The target is a MutT-like nucleotide pyrophosphohydrolase from Samistivirus. The site on its surface brings together β-strands, the end of a helix and nearby loops, and it mixes aromatic side chains with charged ones.

Target sequence: MTYDVVRVGIGIFVYRKGGEILLGRRKNAHGEGMWAFPGGKQELGESLFAGAKRELIEECGPALEVSSWDILCVGDLRGFKGKHFLDIGVSCYYEGGDPVVMEPHKCFEWRWFSMYDLPSNLFPSVEEYIQAWDGGPMYWKDTYGEPQLEPGTLTPSGVKNEGECPRPHEDGESYPCHVCGADV

Starting minibinder, 63 residues: SETFRELKEFIQAVINEKDKAIAREGVKLLERLVDEASANGLLPTNQTQALRRRIRILADLAK

This is the structural model for those sequences.
């Protein structure tokens, strides 16, 4: 593992009428065969939406027309593929055109899925993006480096629990810790 | 929030409306209600945008 840089990944939530989203089946990469959003890394000097649009064109082609760019969510992925990624989700609305597999060495196909009838082999974070799109939490993190909770440290009945919260967490977590009660 | 839940229920009612002219009026009312709720501090930003995304889909369906 390297500690020298945090990388910014961009995931692009393209949605259209009928509540459908665009997913691609990954090829020759981590998570091969799983369905994921289009996306890639933000490049130096590039604004977030400019990077998202560049990745969409590179992967899906220039005919895919979209509008209504919006910030969707942030995933703090501290152990993803042995690296630290800040995964920025953005959304945009489909206006027309068909996606094309522009990178056949990385993607088998693009397909529209109803958010209510998703395939079972989703790439990590796809469900978090959908929840954020629909008004749910905008931030999540992986459990990289966090200790496993131990049963004995969770009892409130006179057992010391205060300096014993076994989960490393920071203020602003989106759900309460059952030991210390931390909440956003 | 209660406001967010109520507005999602209204969106569902407009989805179920079979008369497109009535549905289009429902979309207009939804847009105003979301804007008012946001302006009055009843909706956080992420919930406001989530409702607007759903309304965008609904507006296209009601055309």
């Amino acid at each position: 593992m390297t500690y020298d840089v945090v990388r910014v990944g961009i995931g692009i939530f393209v949605y259209r009428k009928g509540g459908e989203i665009l997913l691609g089946r990954r090829k020759n990469a981590h998570g091969e065969g799983m369905w994921a959003f289009p996306g890639g890394k933000q490049e130096l000097g590039e604004s977030l939406f400019a990077g998202a649009k560049r990745e969409l064109i590179e992967e899906c082609g220039p005919a895919l027309e979209v509008s209504s760019w919006d910030i969707l969510c942030v995933g703090d992925l501290r152990g993803f593929k042995g690296k630290h990624f800040l995964d920025i989700g953005v959304s945009c609305y489909y206006e027309g055109g068909d996606p094309v597999v522009m990178e056949p060495h990385k993607c088998f196909e693009w397909r529209w899925f109803s958010m209510y009838d998703l395939p079972s082999n989703l790439f990590p974070s796809v469900e978090e993006y959908i929840q954020a799109w629909d008004g749910g939490p905008m931030y999540w993190k992986d459990t990289y480096g966090e200790p496993q909770l131990e049963p004995g440290t969770l009892t409130p009945s006179g057992v010391k629990n205060e300096g014993e919260c076994p989960r490393p967490h920071e203020d602003g977590e989106s759900y309460p810790c059952h030991v210390c009660g931390a909440d956003v | 929030s209660e406001t967010f839940r109520e507005l999602k229920e209204f969106i569902q009612a407009v989805i179920n409306e079979k008369d497109k002219a009535i549905a289009r009026e429902g979309v207009k009312l939804l847009e105003r209600l979301v804007d008012e709720a946001s302006a009055n501090g009843l909706l956080p930003t992420n919930q406001t945008q989530a409702l607007r995304r759903r309304i965008r889909i609904l507006a296209d369906l009601a055309k």

The binder meets the site mainly through its third helix, which lies against the target's aromatic Y15, Y93 and W133 and forms salt bridges with its acidic D70, E95 and D134. The binder's first helix also reaches D134. All structures and binding effects described here come from computation, and none has been measured. Each round makes one replacement in the reference, the best design so far, which at first is the starting binder.

The first round tries F4H in helix 1, and the variant is predicted to bind more weakly. The binder's F4 only grazes the target's D134 and G135, yet with the smaller, more polar histidine the complex cannot be modelled reliably. So light a contact does not explain the loss, and the phenyl ring may instead help hold the binder's own helices together. F4 stays.

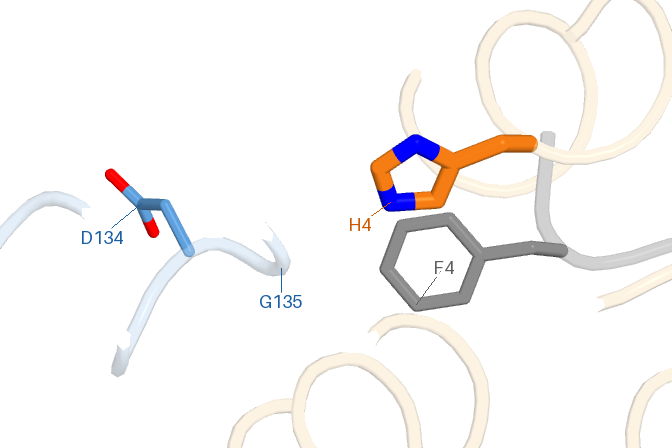
F4H near target D134 and G135, with the old side chain in gray, the new one in orange and target residues in blue. Here and below, any dashes link polar atoms that lie close in one sampled model; a bond that most other predictions lack is treated as absent in the text.

Next comes I57N in helix 3, for which predicted affinity is much lower. In the reference, I57 rests against the target's Y15, K17 and W133, whereas the variant has no dependable binding geometry. Asparagine is close to isoleucine in size, but its amide is costly to withdraw from water and is probably a poor partner for this largely aromatic surface. The replacement is dropped.

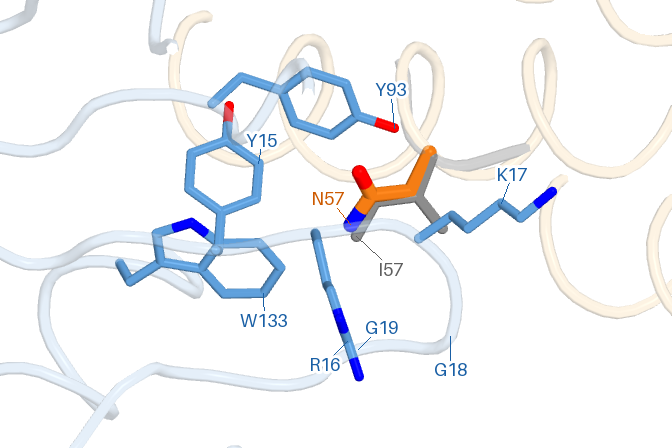
I57N, laid onto the reference pose, with target residues including Y15, K17, Y93 and W133.

With R54L, also in helix 3, the binder is predicted to bind far more weakly. R54 does two jobs, lying against the target's W133 and forming a salt bridge with its D134. Leucine offers hydrocarbon but has neither the reach nor the charge of arginine, a likely reason why the variant cannot be placed on the target with confidence. The reference keeps R54.

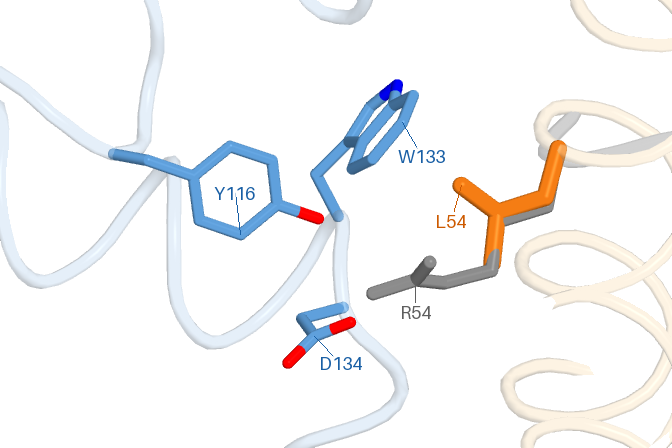
R54L beside target Y116, W133 and D134.

The replacement K8E, in helix 1, lowers predicted affinity. The binder's K8 pairs with the same target D134 that R54 engages. Glutamate reverses the charge and would be expected to turn attraction into repulsion, although the variant's placement is too uncertain to show this directly. Lysine is retained.

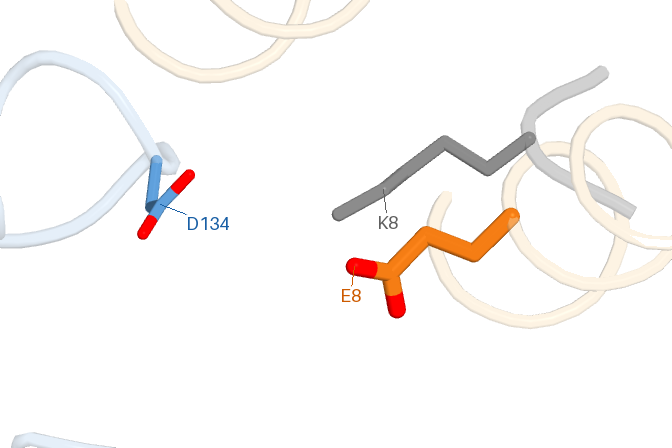
K8E and the target's D134.

The following round makes R56I in helix 3, and the variant is predicted to bind much more tightly. R56 hydrogen-bonds to the target's S68, forms a salt bridge with E95 and leans on Y93; isoleucine keeps only the contact with Y93. Nearby, the binder's I57 now also touches Y93, and its D60 gains a salt bridge with the target's K17.

Exposed polar pairs often contribute little, because water competes for both partners and a long side chain must give up its freedom of movement. A compact nonpolar group on the tyrosine ring may be the better bargain here, and may let its neighbours settle closer. The R56I variant becomes the reference.

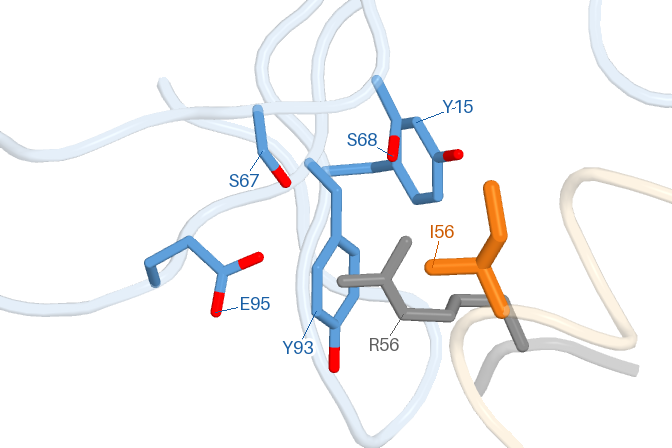
R56I among target Y15, S67, S68, Y93 and E95.

On this background, I57W gives a far lower predicted affinity. The reference's I57 sits among the target's Y15, Y93 and W133, and with tryptophan no trustworthy bound arrangement emerges. The indole is presumably too bulky for the space. Read together with I57N, this suggests that the position needs both nonpolar character and modest size, and isoleucine stays.

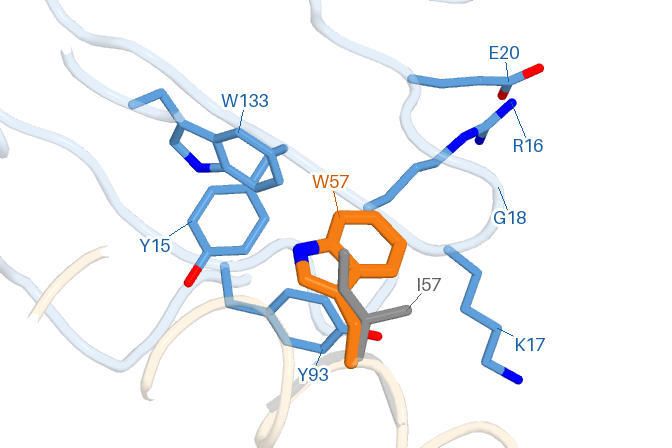
I57W, superimposed on the reference pose, with target residues including Y15, Y93 and W133.

Back in helix 1, the F4Q variant is predicted to bind much more weakly. F4 still just brushes the target's D134 and G135, and glutamine leaves the binder's position unresolved. The contacts again offer little explanation, but glutamine and histidine are both more polar than phenylalanine, which fits a need for a hydrophobic ring. The reference is unchanged.

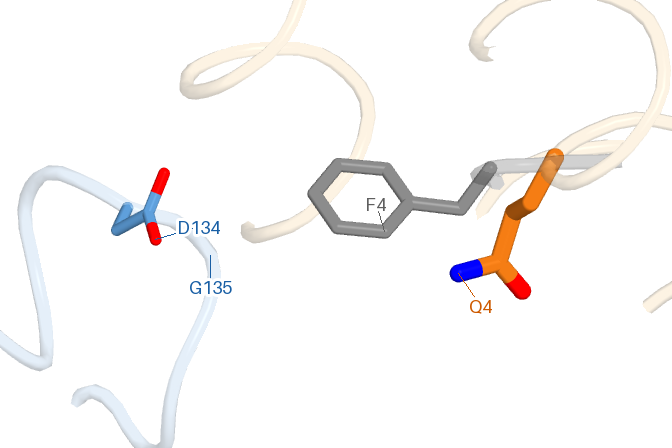
F4Q next to target D134 and G135.

L30A, in helix 2, raises predicted affinity. Neither leucine nor alanine makes a lasting contact with the target, and the one difference noted at the interface is that the binder's I57 loses its contact with the target's Y93. That does not account for the gain, though a smaller side chain might subtly alter how the binder's helices sit together. L30A is carried forward alongside R56I.

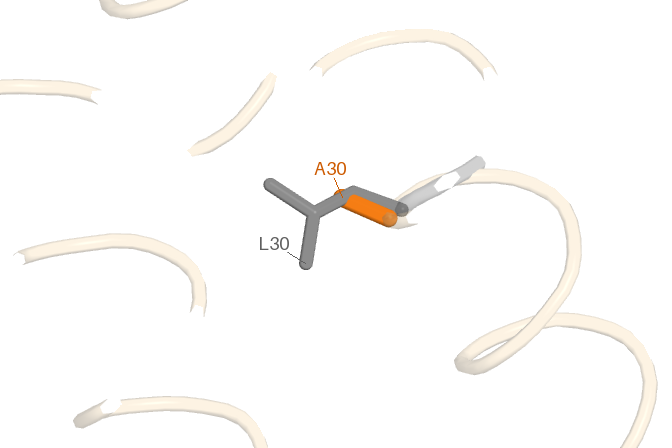
L30A in the binder, with no target residue close enough to be drawn.

F4H is now tried on the reference carrying R56I and L30A, and predicted affinity is lower. This time the histidine can be placed, and it skims the target's D134 and G135 just as phenylalanine does. Since the contacts look alike, the cost may lie in the ring's polarity or in packing within the binder. F4 is kept.

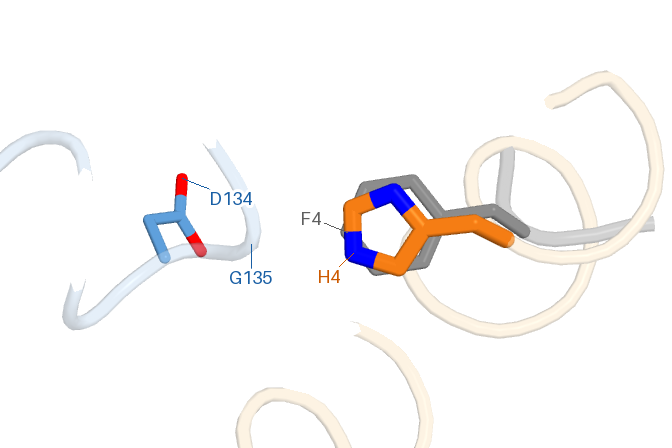
F4H in the updated binder, near target D134 and G135.

The helix 3 replacement A59E leaves predicted affinity about the same. Neither side chain engages the target steadily, although the binder's adjacent D60 does. A helix turns by about 100 degrees per residue, so neighbours in sequence can face quite different surroundings, and the added charge probably sits in water. The reference keeps its alanine.

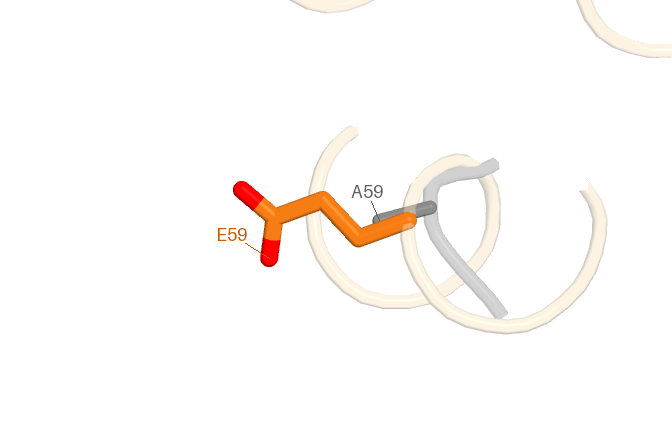
A59E, with no target residue near enough to show.

Another round applies I57W, now with L30A present, and the variant is predicted to bind far more weakly. Here the reference's I57 nestles against the target's Y15, K17 and W133, while tryptophan again yields no reliable complex. Whatever L30A alters, it does not appear to make room for a large ring, and I57 remains.

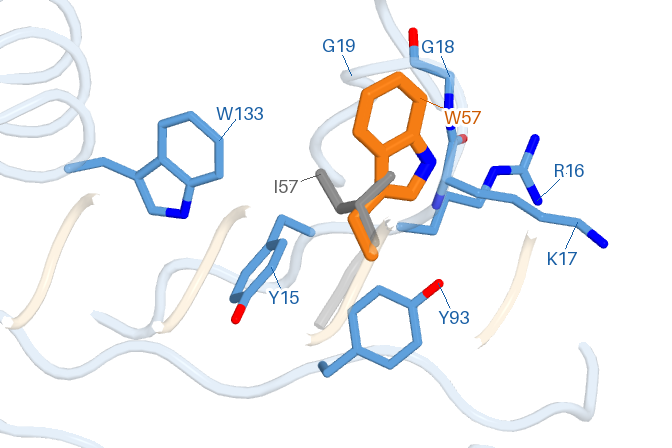
I57W, overlaid on the pose of the reference containing L30A, with target residues including Y15, K17 and W133.

One position along helix 3, L58A gives a binder that is predicted to bind more tightly. Position 58 has no persistent target contact before or after, so the contacts leave the result unexplained. Alanine favors helices, and trimming a leucine may adjust the packing behind the binding face, but this is conjecture. L58A joins R56I and L30A in the reference.

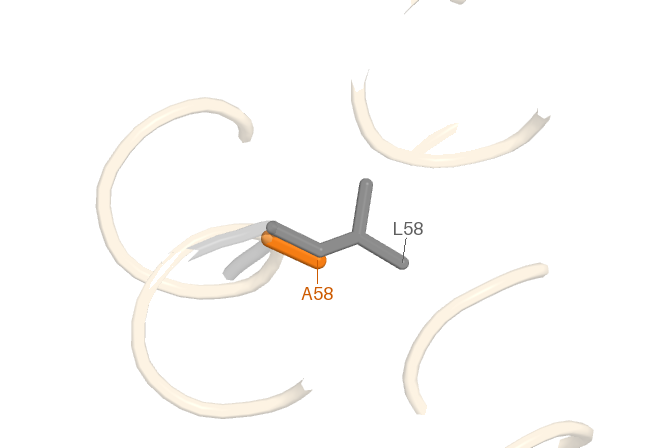
L58A, with no target residue within drawing range.

For R53M, in helix 3, predicted affinity is lower. R53 lies against the target's Y15 and W133, forms a salt bridge with D70 and hydrogen-bonds to the backbone of A132 and W133. Methionine keeps Y15 and W133 and adds the target's F13 and L72, but gives up the polar bonds.

Elsewhere, the binder's F4 settles onto the target's D134 and G135, its Q47 meets G135, and its A50 leaves D134. The new packing apparently fails to repay the loss of arginine's charge and hydrogen bonds, so R53 stays. The contrast with R56I shows that arginines a turn apart need not be equally replaceable.

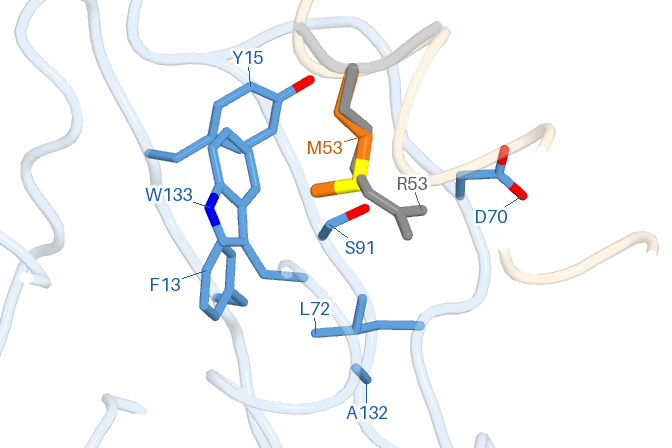
R53M among target residues including F13, Y15, D70, L72, A132 and W133.

Near the end of helix 3, D60L sharply lowers predicted affinity. In the current reference, D60 both rests on the target's Y93 and hydrogen-bonds to it. A leucine side chain cannot make that bond, and the variant has no well-defined placement. A polar partner for the tyrosine, and perhaps a negative charge near the target's K17, seems to matter here, and D60 is retained.

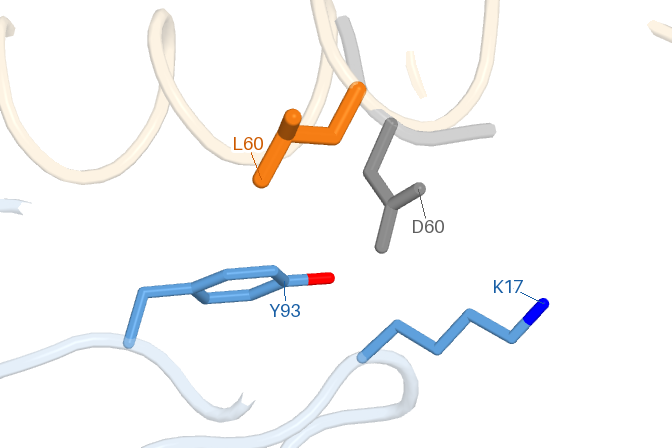
D60L beside target K17 and Y93.

A50F, earlier in the same helix, is predicted to make the binder bind much more weakly. The methyl group of A50 sits directly against the target's D134, and with phenylalanine the bound structure becomes uncertain. The ring probably crowds this close approach and may disturb the salt bridges that D134 makes with the binder's K8 and R54. Alanine stays.

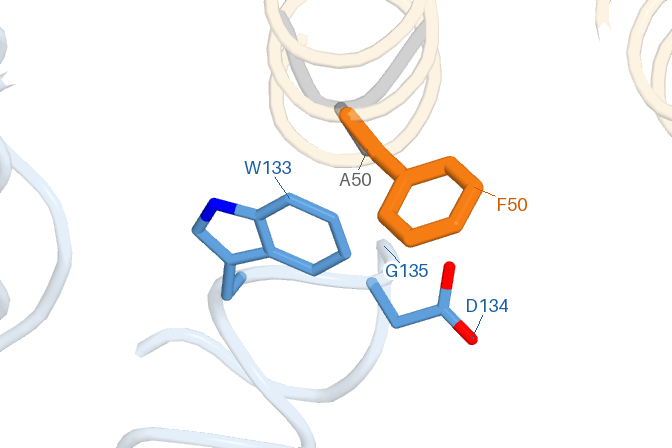
A50F, laid onto the reference pose, with target W133, D134 and G135.

The best design overall therefore carries R56I, L30A and L58A. It is predicted to bind much more tightly than the starting binder, and its interface is modelled with confidence.

Final sequence: SETFRELKEFIQAVINEKDKAIAREGVKLAERLVDEASANGLLPTNQTQALRRRIIIAADLAK

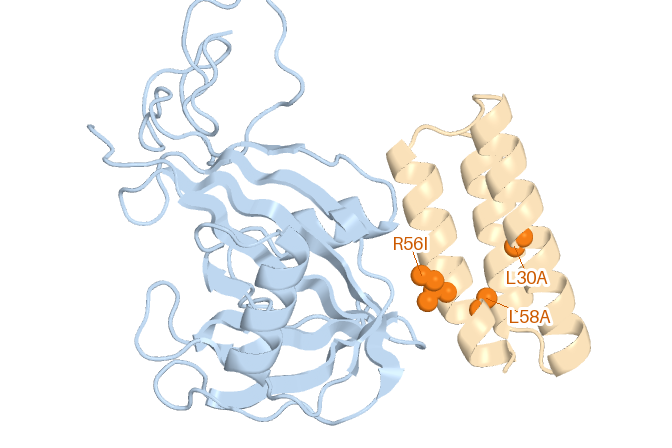
The whole final complex, with the target in pale blue, the binder in pale orange and the side chains that differ from the start as orange spheres.

Against this target, the predictions favor a helix that offers compact nonpolar side chains to the aromatic patch: binder I56 on target Y93, and I57 against Y15, K17 and W133. Around these they favor specific polar partners, with binder R53 holding target D70 and the backbone of A132 and W133, K8 and R54 pairing with D134, and D60 hydrogen-bonding to Y93. The binder's N46, on the loop at target G135 and G136, and its L61, on target K17, also belong to the modelled interface but are untested.

The predictions further prefer a small residue at binder position 50, phenylalanine at 4 and alanine at 30 and 58, though the contacts do not explain the last three. They argue against bulky rings at 50 or 57, polar side chains at 4 or 57, an acidic residue at 8, and trading the charged groups at 53, 54 or 60 for nonpolar ones.